# A nanobody against a Rab-like protein

The target is the ras-related protein RABD2a-like from Comatulida, the feather stars. Its site combines helical surfaces with neighboring loops, mixing hydrophobic and charged side chains.

Target sequence: MVSIANCPVLKIAVVGDPGVGKTTLLRKFMREDSTLMKSKFTDIQVKYVDRNGHKVKLEIRDTAGLERHRSLTRSYYQGVTSIIFMYDVNNRDSFDNLTKWNDQYTRNCRDPVNSQTLIVGNKRQLTNDTPAVPADTARNFANHLEADFIEVSTSNSFNIDECFFRLVDNFFETHSKRQPGHSSSRVDLNSRPKYKNGYCCL

Starting nanobody: EVQLVESGGGLVQAGGSLRLFCAASGFTVSDYSMAWLRQAPGKRREWVALIFPGGDAVYADSVKDRFTISRDNAKNTVSLQMNSLKPEDTAIYFCARKRKYAPPLWGQGTQVTVSS

The predicted pose of the binder on its target:
């Protein structure tokens, strides 16, 4: 299928340990398309969003079920330029494993230098007053990866849309600094950087 | 002014070793993800190694266990130790600084040629 010529495409993967809320996050974001997402995580989910006057096509993959297998990892990450690493704020192991998920993604990403990362802490439920992973701990970890950070609640539907919109906003900030000189208004996020008129383009 | 200047390239026999250096100015290398990429003639630029601000490093499968990325914060440099070199490693090697909200910055590159 041919993409709309002036609609950039943002390819997103959501990864993290089982049970951290990845499927629920995606289901709540896709809301109007929830029946199309009831199949186990085997298809790319598509949603168009309007952000700050720009229309963007989101192609989102949930890696639930692949986190313990390596066999399809490279093909799964094909063309992904934006990655969500999700953990449960009350499951310290899920947070500690983010280093493993980052290594796996970066190793299998075609262009890790141009990719963006968002760390998402999920407050699934209140089980005590102090989370196992304080927000400042997670923010410091995100800073060490040059990643963005946000907390969501899949149970309270808090910040669900915002985590995806954060990726879109960061994409447009990056691409707003591109040199005029493209012969086309199309943007392919999977294109290699090119130099035009003395500076790098995506 | 932000600059990246690569050095240390040259001609080396297969099985040999070479160490590349990237001198950075205008920023502190430990604040950014720094990378080495390479481009062989007629091929697309490919990433080789990346080091995060926290110090963890990742490598492309083709160079894992042969190449090591590191940085020297006192000299504000990034280096790439390349061991067990193969003719397939022949390329122009580029140092890059990843940027969160902008395209990466690239150096001019340094040529590595591995003869059989």
């Amino acid at each position: 299928m041919v993409s709309i010529a002036n609609c950039p495409v943002l390819k997103i993967a959501v990864v993290g340990d089982p049970g951290v809320g990845k499927t629920t996050l995606l289901r709540k974001f896709m809301r109007e398309d929830s029946t199309l997402m009831k199949s186990k995580f085997t298809d790319i989910q598509v949603k168009y969003v309007d952000r700050n006057g720009h229309k963007v096509k989101l192609e989102i993959r949930d890696t639930a079920g692949l986190e313990r297998h390596r066999s399809l990892t490279r093909s799964y990450y094909q063309g992904v330029t934006s990655i969500i690493f999700m953990y449960d704020v009350n499951n310290r192991d899920s947070f500690d494993n983010l280093t493993k998920w980052n290594d796996q993604y970066t190793r299998n990403c075609r262009d890790p230098v141009n990719s963006q990362t968002l760390i998402v802490g999920n407050k699934r439920q209140l089980t005590n007053d102090t989370p196992a992973v304080p927000a400042d701990t997670a923010r410091n970890f995100a800073n060490h990866l040059e990643a963005d950070f946000i907390e969501v609640s899949t149970s309270n539907s808090f910040n669900i849309d915002e985590c995806f919109f954060r990726l879109v906003d960061n994409f447009f900030e990056t691409h707003s600094k591109r040199q005029p000189g493209h012969s086309s208004s199309r943007v392919d996020l999977n294109s290699r950087p090119k130099y035009k008129n003395g500076y790098c383009c995506l | 002014e932000v600059q990246l200047v690569e050095s240390g390239g040259g001609l080396v026999q297969a099985g040999g070793s070479l160490r590349l250096f990237c001198a950075a100015s205008g920023f502190t290398v430990s604040d950014y993800s720094m990378a080495w990429l390479r481009q062989a003639p007629g091929k697309r630029r490919e990433w080789v190694a990346l080091i995060f601000p926290g110090g963890d490093a990742v490598y492309a499968d083709s160079v894992k266990d042969r190449f090591t990325i590191s940085r020297d914060n006192a000299k504000n440099t990034v280096s790439l130790q390349m061991n067990s070199l193969k003719p397939e490693d022949t390329a122009i090697y580029f140092c890059a600084r990843k940027r969160k909200y902008a395209p990466p910055l690239w150096g001019q590159g340094t040529q590595v040629t591995v003869s059989s």

Numbering is sequential along each chain, not by an antibody scheme. All structures and binding outcomes here are computed, not measured.

## Step 1: S33E

The nanobody's S33, in CDR1, hydrogen-bonds to target E146 through both backbone and side chain. If S33E is made, binding is likely to be poorer. No reliable pose emerges, plausibly because a hydrogen-bond donor gives way to a carboxylate that repels E146.

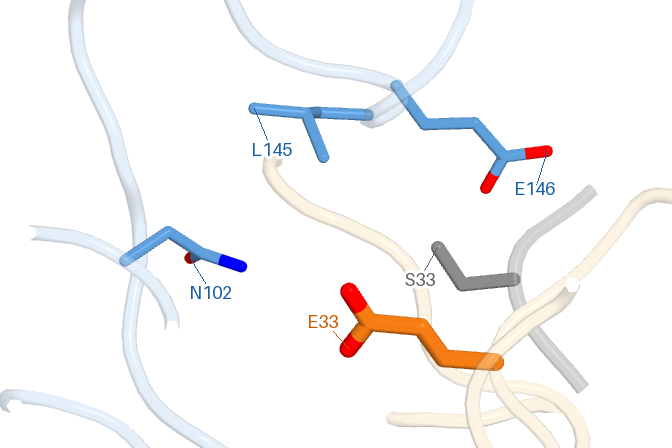
S33E beside target N102, L145 and E146, with the old side chain gray, the new one orange and target residues blue. The close-ups each come from a single predicted structure, whose polar contacts are dashed; the text follows the consensus of the predictions, so the two can differ.

## Step 2: V58Y, K98W and A102Y

V58 in CDR2 rests on target D103 and T106. In CDR3, K98 lies against target V113 and hydrogen-bonds to the S115 backbone, while A102 grazes T174 and K177. If you make all three aromatic, predicted binding drops sharply. The complex becomes uncertain; crowding is possible, but no single mutation can be blamed.

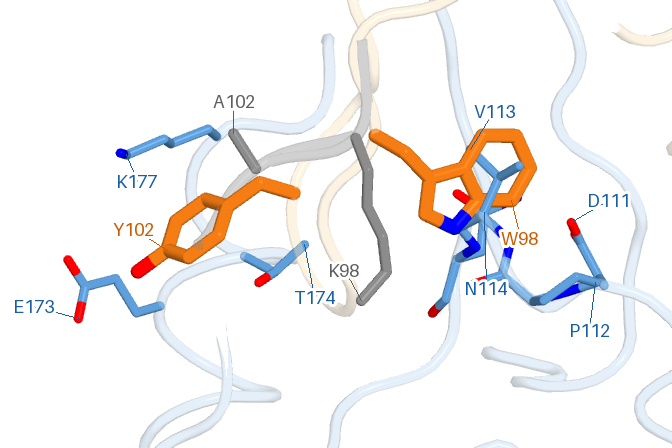
K98W and A102Y overlaid on the earlier pose, near target V113, T174 and K177.

## Step 3: Y32E and F52L

Y32 in CDR1 leans on target E146, and F52 in CDR2 on L145. These mutations, placed in the starting design, shift predicted binding very unfavorably, leaving no dependable pose. Charge repulsion and lost aromatic packing could each contribute.

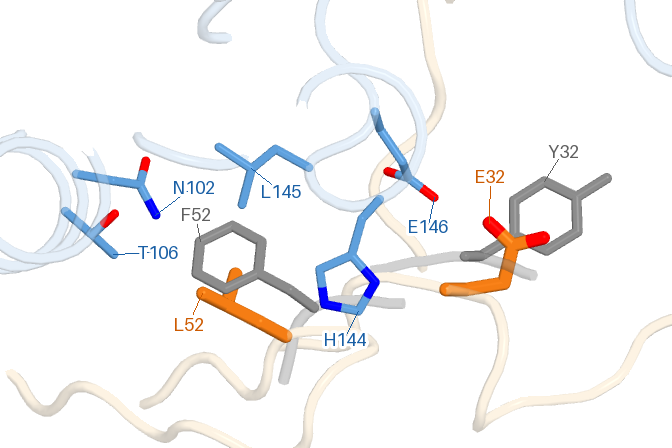
Y32E and F52L near target L145 and E146.

## Step 4: S33R and F52D

This pair replaces the serine bonded to target E146 and the ring against L145. For this binder, it hinders predicted binding, and the placement is unresolved. Arginine might complement E146, but any benefit could be outweighed by its bulk or by aspartate facing a hydrophobic leucine.

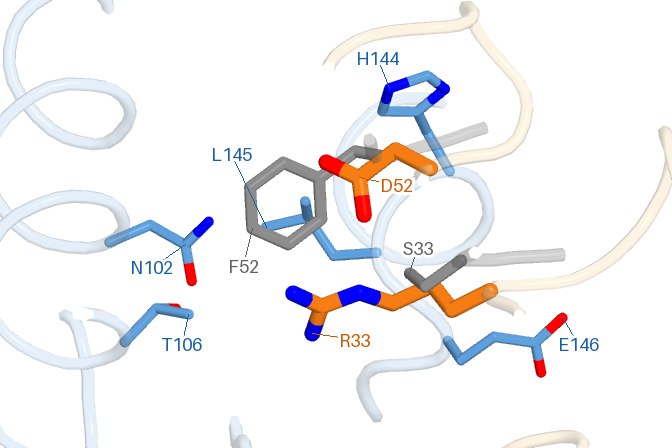
S33R and F52D near target H144, L145 and E146.

## Step 5: A35V and K98L

A35 in CDR1 only brushes target V113, while K98 contacts both V113 and S115. If both mutations are made, binding is likely to be much poorer. No convincing pose results. Leucine cannot donate lysine's side-chain hydrogen bond, though the added bulk of V35 may also matter.

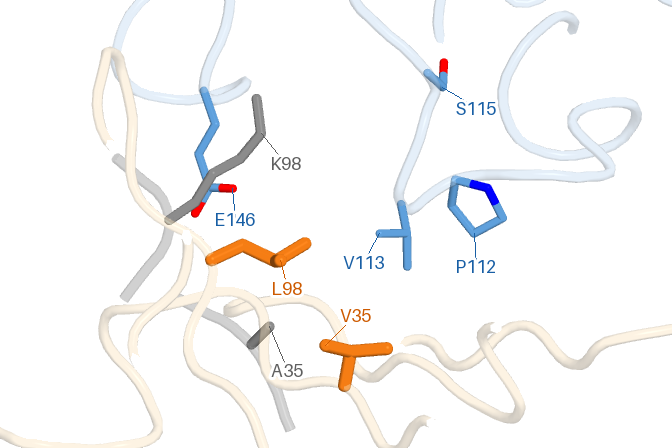
A35V and K98L near target V113 and S115.

## Step 6: Y59K

Y59 in CDR2 makes only glancing contact with target R107. If you make Y59K, predicted binding goes up, and the mutation is kept. The lysine is equally peripheral, but nanobody V58 now meets R107 and P103 meets target R178. Any benefit seems indirect, since K59's own contacts do not explain it.

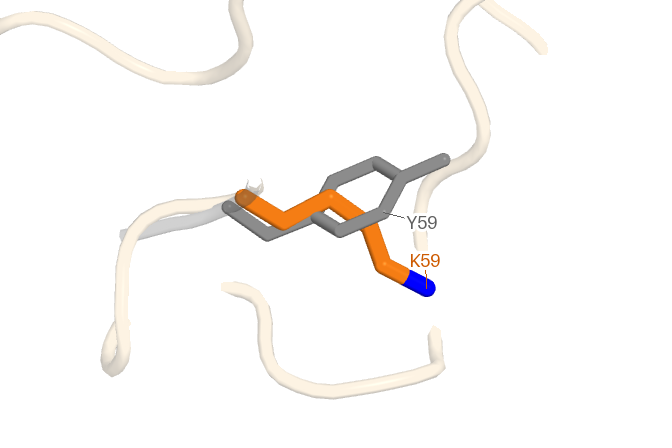
Y59K, with no target residue close enough to be drawn.

## Step 7: P53I

P53 in CDR2 sits against target H144 and E146. P53I, placed in the best design so far, favorably shifts predicted binding and is carried forward. The pose moves, and I53 retains those contacts while adding a backbone-to-backbone hydrogen bond with H144. Unlike proline, isoleucine has an amide hydrogen to donate, which probably explains the gain. Elsewhere, nanobody Y101 bonds through its backbone to target T174, while K98 loses a bond to the P112 backbone.

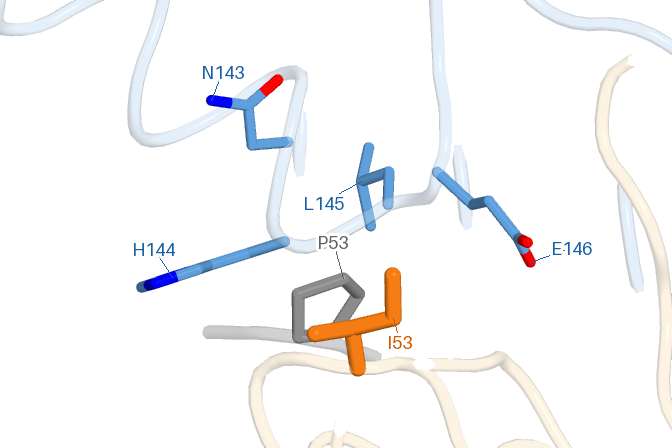
P53I beside target H144, L145 and E146.

## Step 8: F52V

The nanobody's F52 now lies against target N102 and L145. For this binder, F52V severely hinders predicted binding, and no trustworthy pose remains. Valine is hydrophobic but probably too short to replace the ring, a reading consistent with the earlier leucine and aspartate variants.

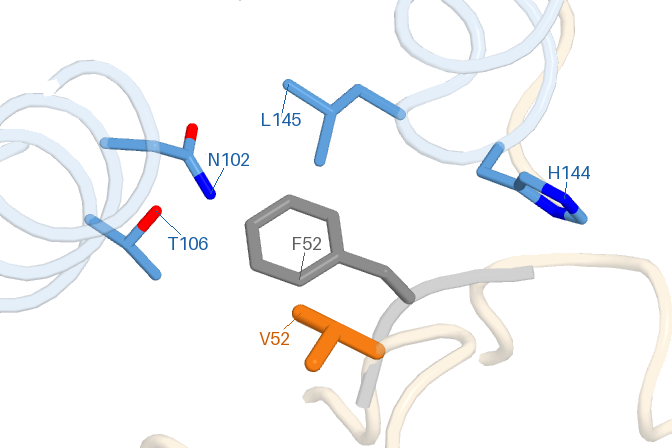
F52V near target N102, T106 and L145.

## Step 9: A102L

The nanobody's A102 sits just within reach of target T174 and K177. If A102L is made, binding is likely to be far poorer. Leucine does pack against K177, but the pose shifts and nanobody P103 loses target R178. A larger side chain may displace CDR3, which would also fit the tyrosine variant of step 2.

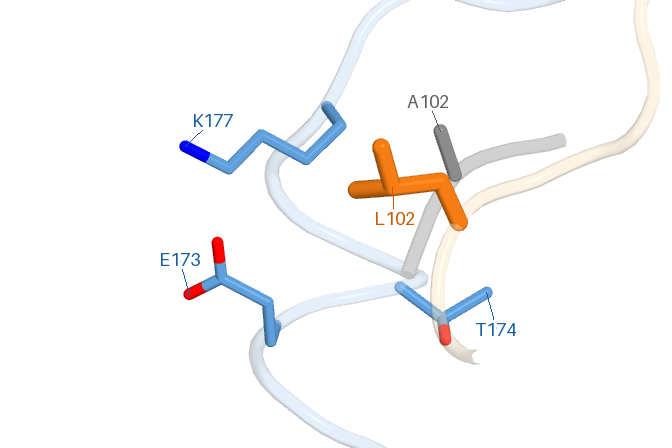
A102L beside target E173, T174 and K177.

## Step 10: V58Y and R99D

The nanobody's V58 rests on target T106 and R107, and R99 in CDR3 skims E146. If you make both mutations, predicted binding rises, and both are kept.

In a shifted pose, Y58 hydrogen-bonds to target D103 and packs against it and T106. D99 lies near the like-charged E146. Nanobody F52, Y101 and W106 gain packing, while W47 and K100 lose some. The tyrosine's bond may outweigh the repulsion, although neither mutation is tested alone.

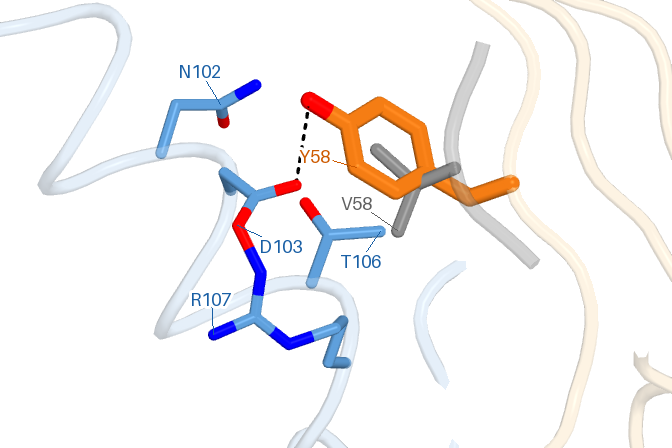
V58Y beside target D103, T106 and R107.

## Step 11: S33A

The nanobody's S33 still hydrogen-bonds to target E146. S33A, placed in the best design so far, unfavorably shifts predicted binding. Alanine scarcely reaches E146, and nanobody G54 loses its backbone bond to H144, despite some new contacts elsewhere. With the glutamate and arginine variants, this suggests that a small hydroxyl side chain suits the position.

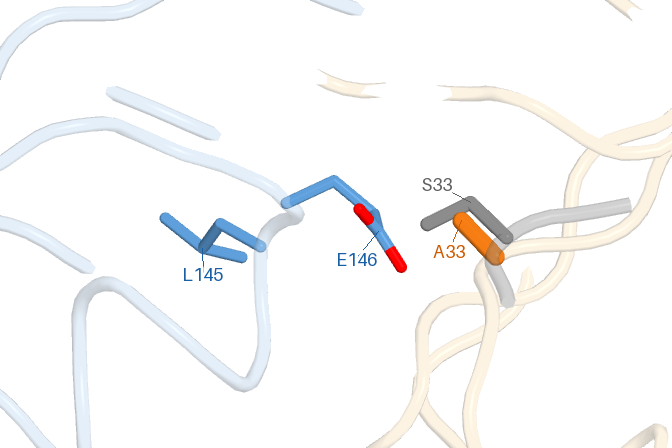
S33A beside target L145 and E146.

## Step 12: Y58V, D99Y and Y101L

The nanobody's Y58 bonds to target D103, and D99 sits near E146. Y101 in CDR3 bonds to target D148 and packs on it and N170. For this binder, the three mutations help predicted binding and are carried forward.

The pose shifts again. V58 returns to target T106 and R107, Y99 lies on Q179 and P180, and L101 nestles among N114, S115, Q116 and F171. Nanobody W47 gains packing, while S33 loses its backbone bond to E146. Relieved repulsion and new CDR3 packing are plausible causes, but their shares cannot be separated.

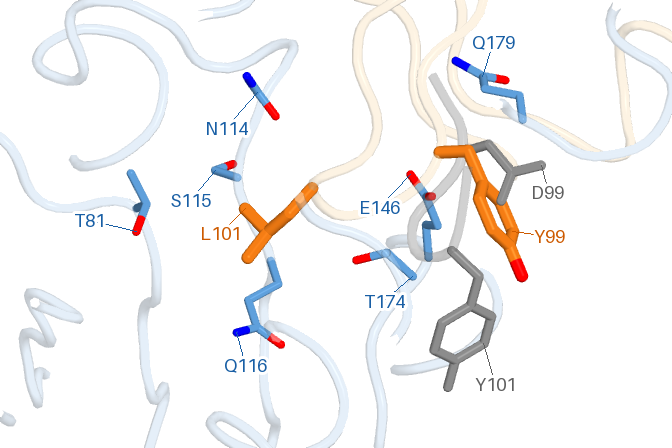
D99Y and Y101L near target Q116, E146 and Q179, with the old binder overlaid on the new pose.

## Step 13: V58I

The restored V58 contacts target T106 and R107. If V58I is made, binding is likely to be much poorer, with no credible pose. The contacts do not explain this, and size alone cannot, since tyrosine was accommodated in an earlier pose.

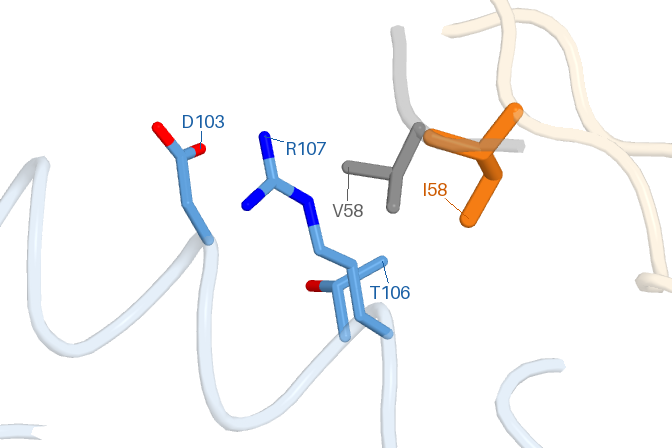
V58I near target D103, T106 and R107.

## Step 14: K59D, Y99W and L101D

The nanobody's K59 grazes target R107, Y99 covers Q179 and P180, and L101 lies against F171 and its neighbors. If you make these mutations, predicted binding falls steeply and the pose becomes uncertain. Burying aspartate beside F171 could be costly, though the other changes may contribute.

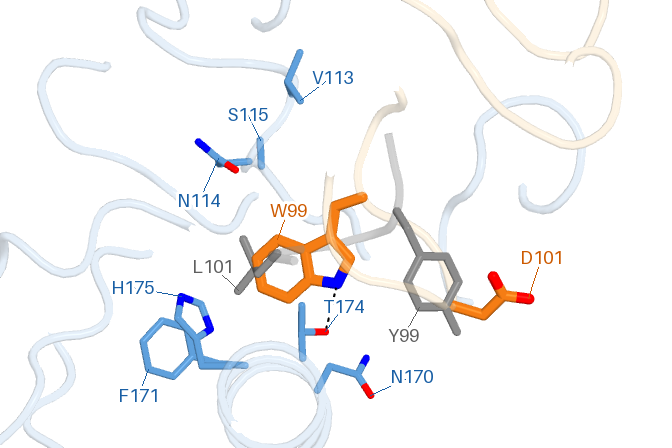
Y99W and L101D near target N114, S115 and F171.

## Step 15: K98L and P103I

The nanobody's K98 now adds a salt bridge with target E146 to its V113 and S115 contacts. P103 in CDR3 packs on target D188 and bonds through its backbone to Q179. This pair, placed in the best design so far, shifts predicted binding very unfavorably, leaving no reliable pose. Losing lysine's polar bonds or proline's rigidity could be responsible.

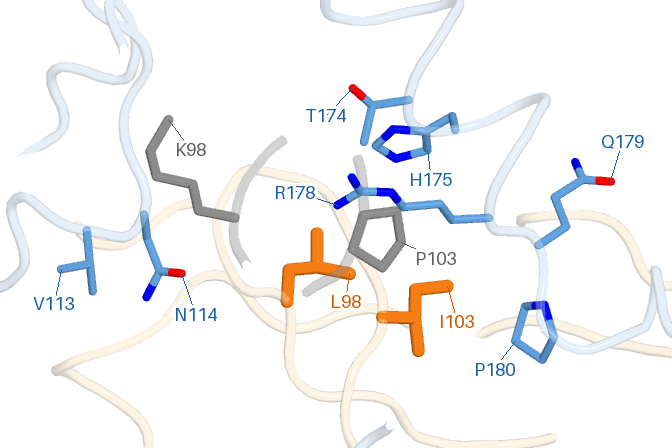
K98L and P103I near target V113, Q179 and P180.

## What this target wants

The best design overall comes from step 12 and carries P53I, Y59K, R99Y and Y101L. Its interface is modelled with confidence, and it is predicted to bind far better than the start.

Final nanobody: EVQLVESGGGLVQAGGSLRLFCAASGFTVSDYSMAWLRQAPGKRREWVALIFIGGDAVKADSVKDRFTISRDNAKNTVSLQMNSLKPEDTAIYFCARKYKLAPPLWGQGTQVTVSS

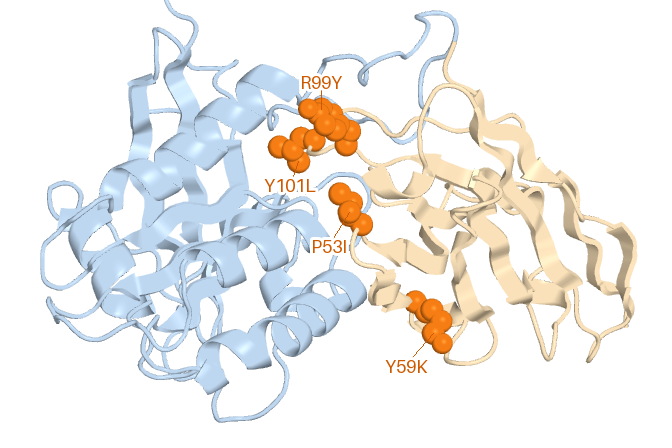
The final complex, with the target pale blue, the nanobody pale orange and side chains that differ from the start as orange spheres.

Around target H144 to E146, the predictions favor a nanobody with serine at 33, an aromatic ring at 52, and backbone hydrogen bonding from I53 and G54. Against target T106 and R107, they favor W47 and V58, with lysine at neighboring position 59.

In CDR3, they favor K98 linking target S115 and E146, a small residue at 102, and the pairing of Y99 on Q179 and P180 with hydrophobic L101 against F171. Support for positions 98, 99 and 101 comes only from combined mutations.

The predictions argue against replacing S33 or K98, shrinking F52, enlarging A102, or putting isoleucine at 58. An added contact is favored only when the rest of the interface can accommodate it.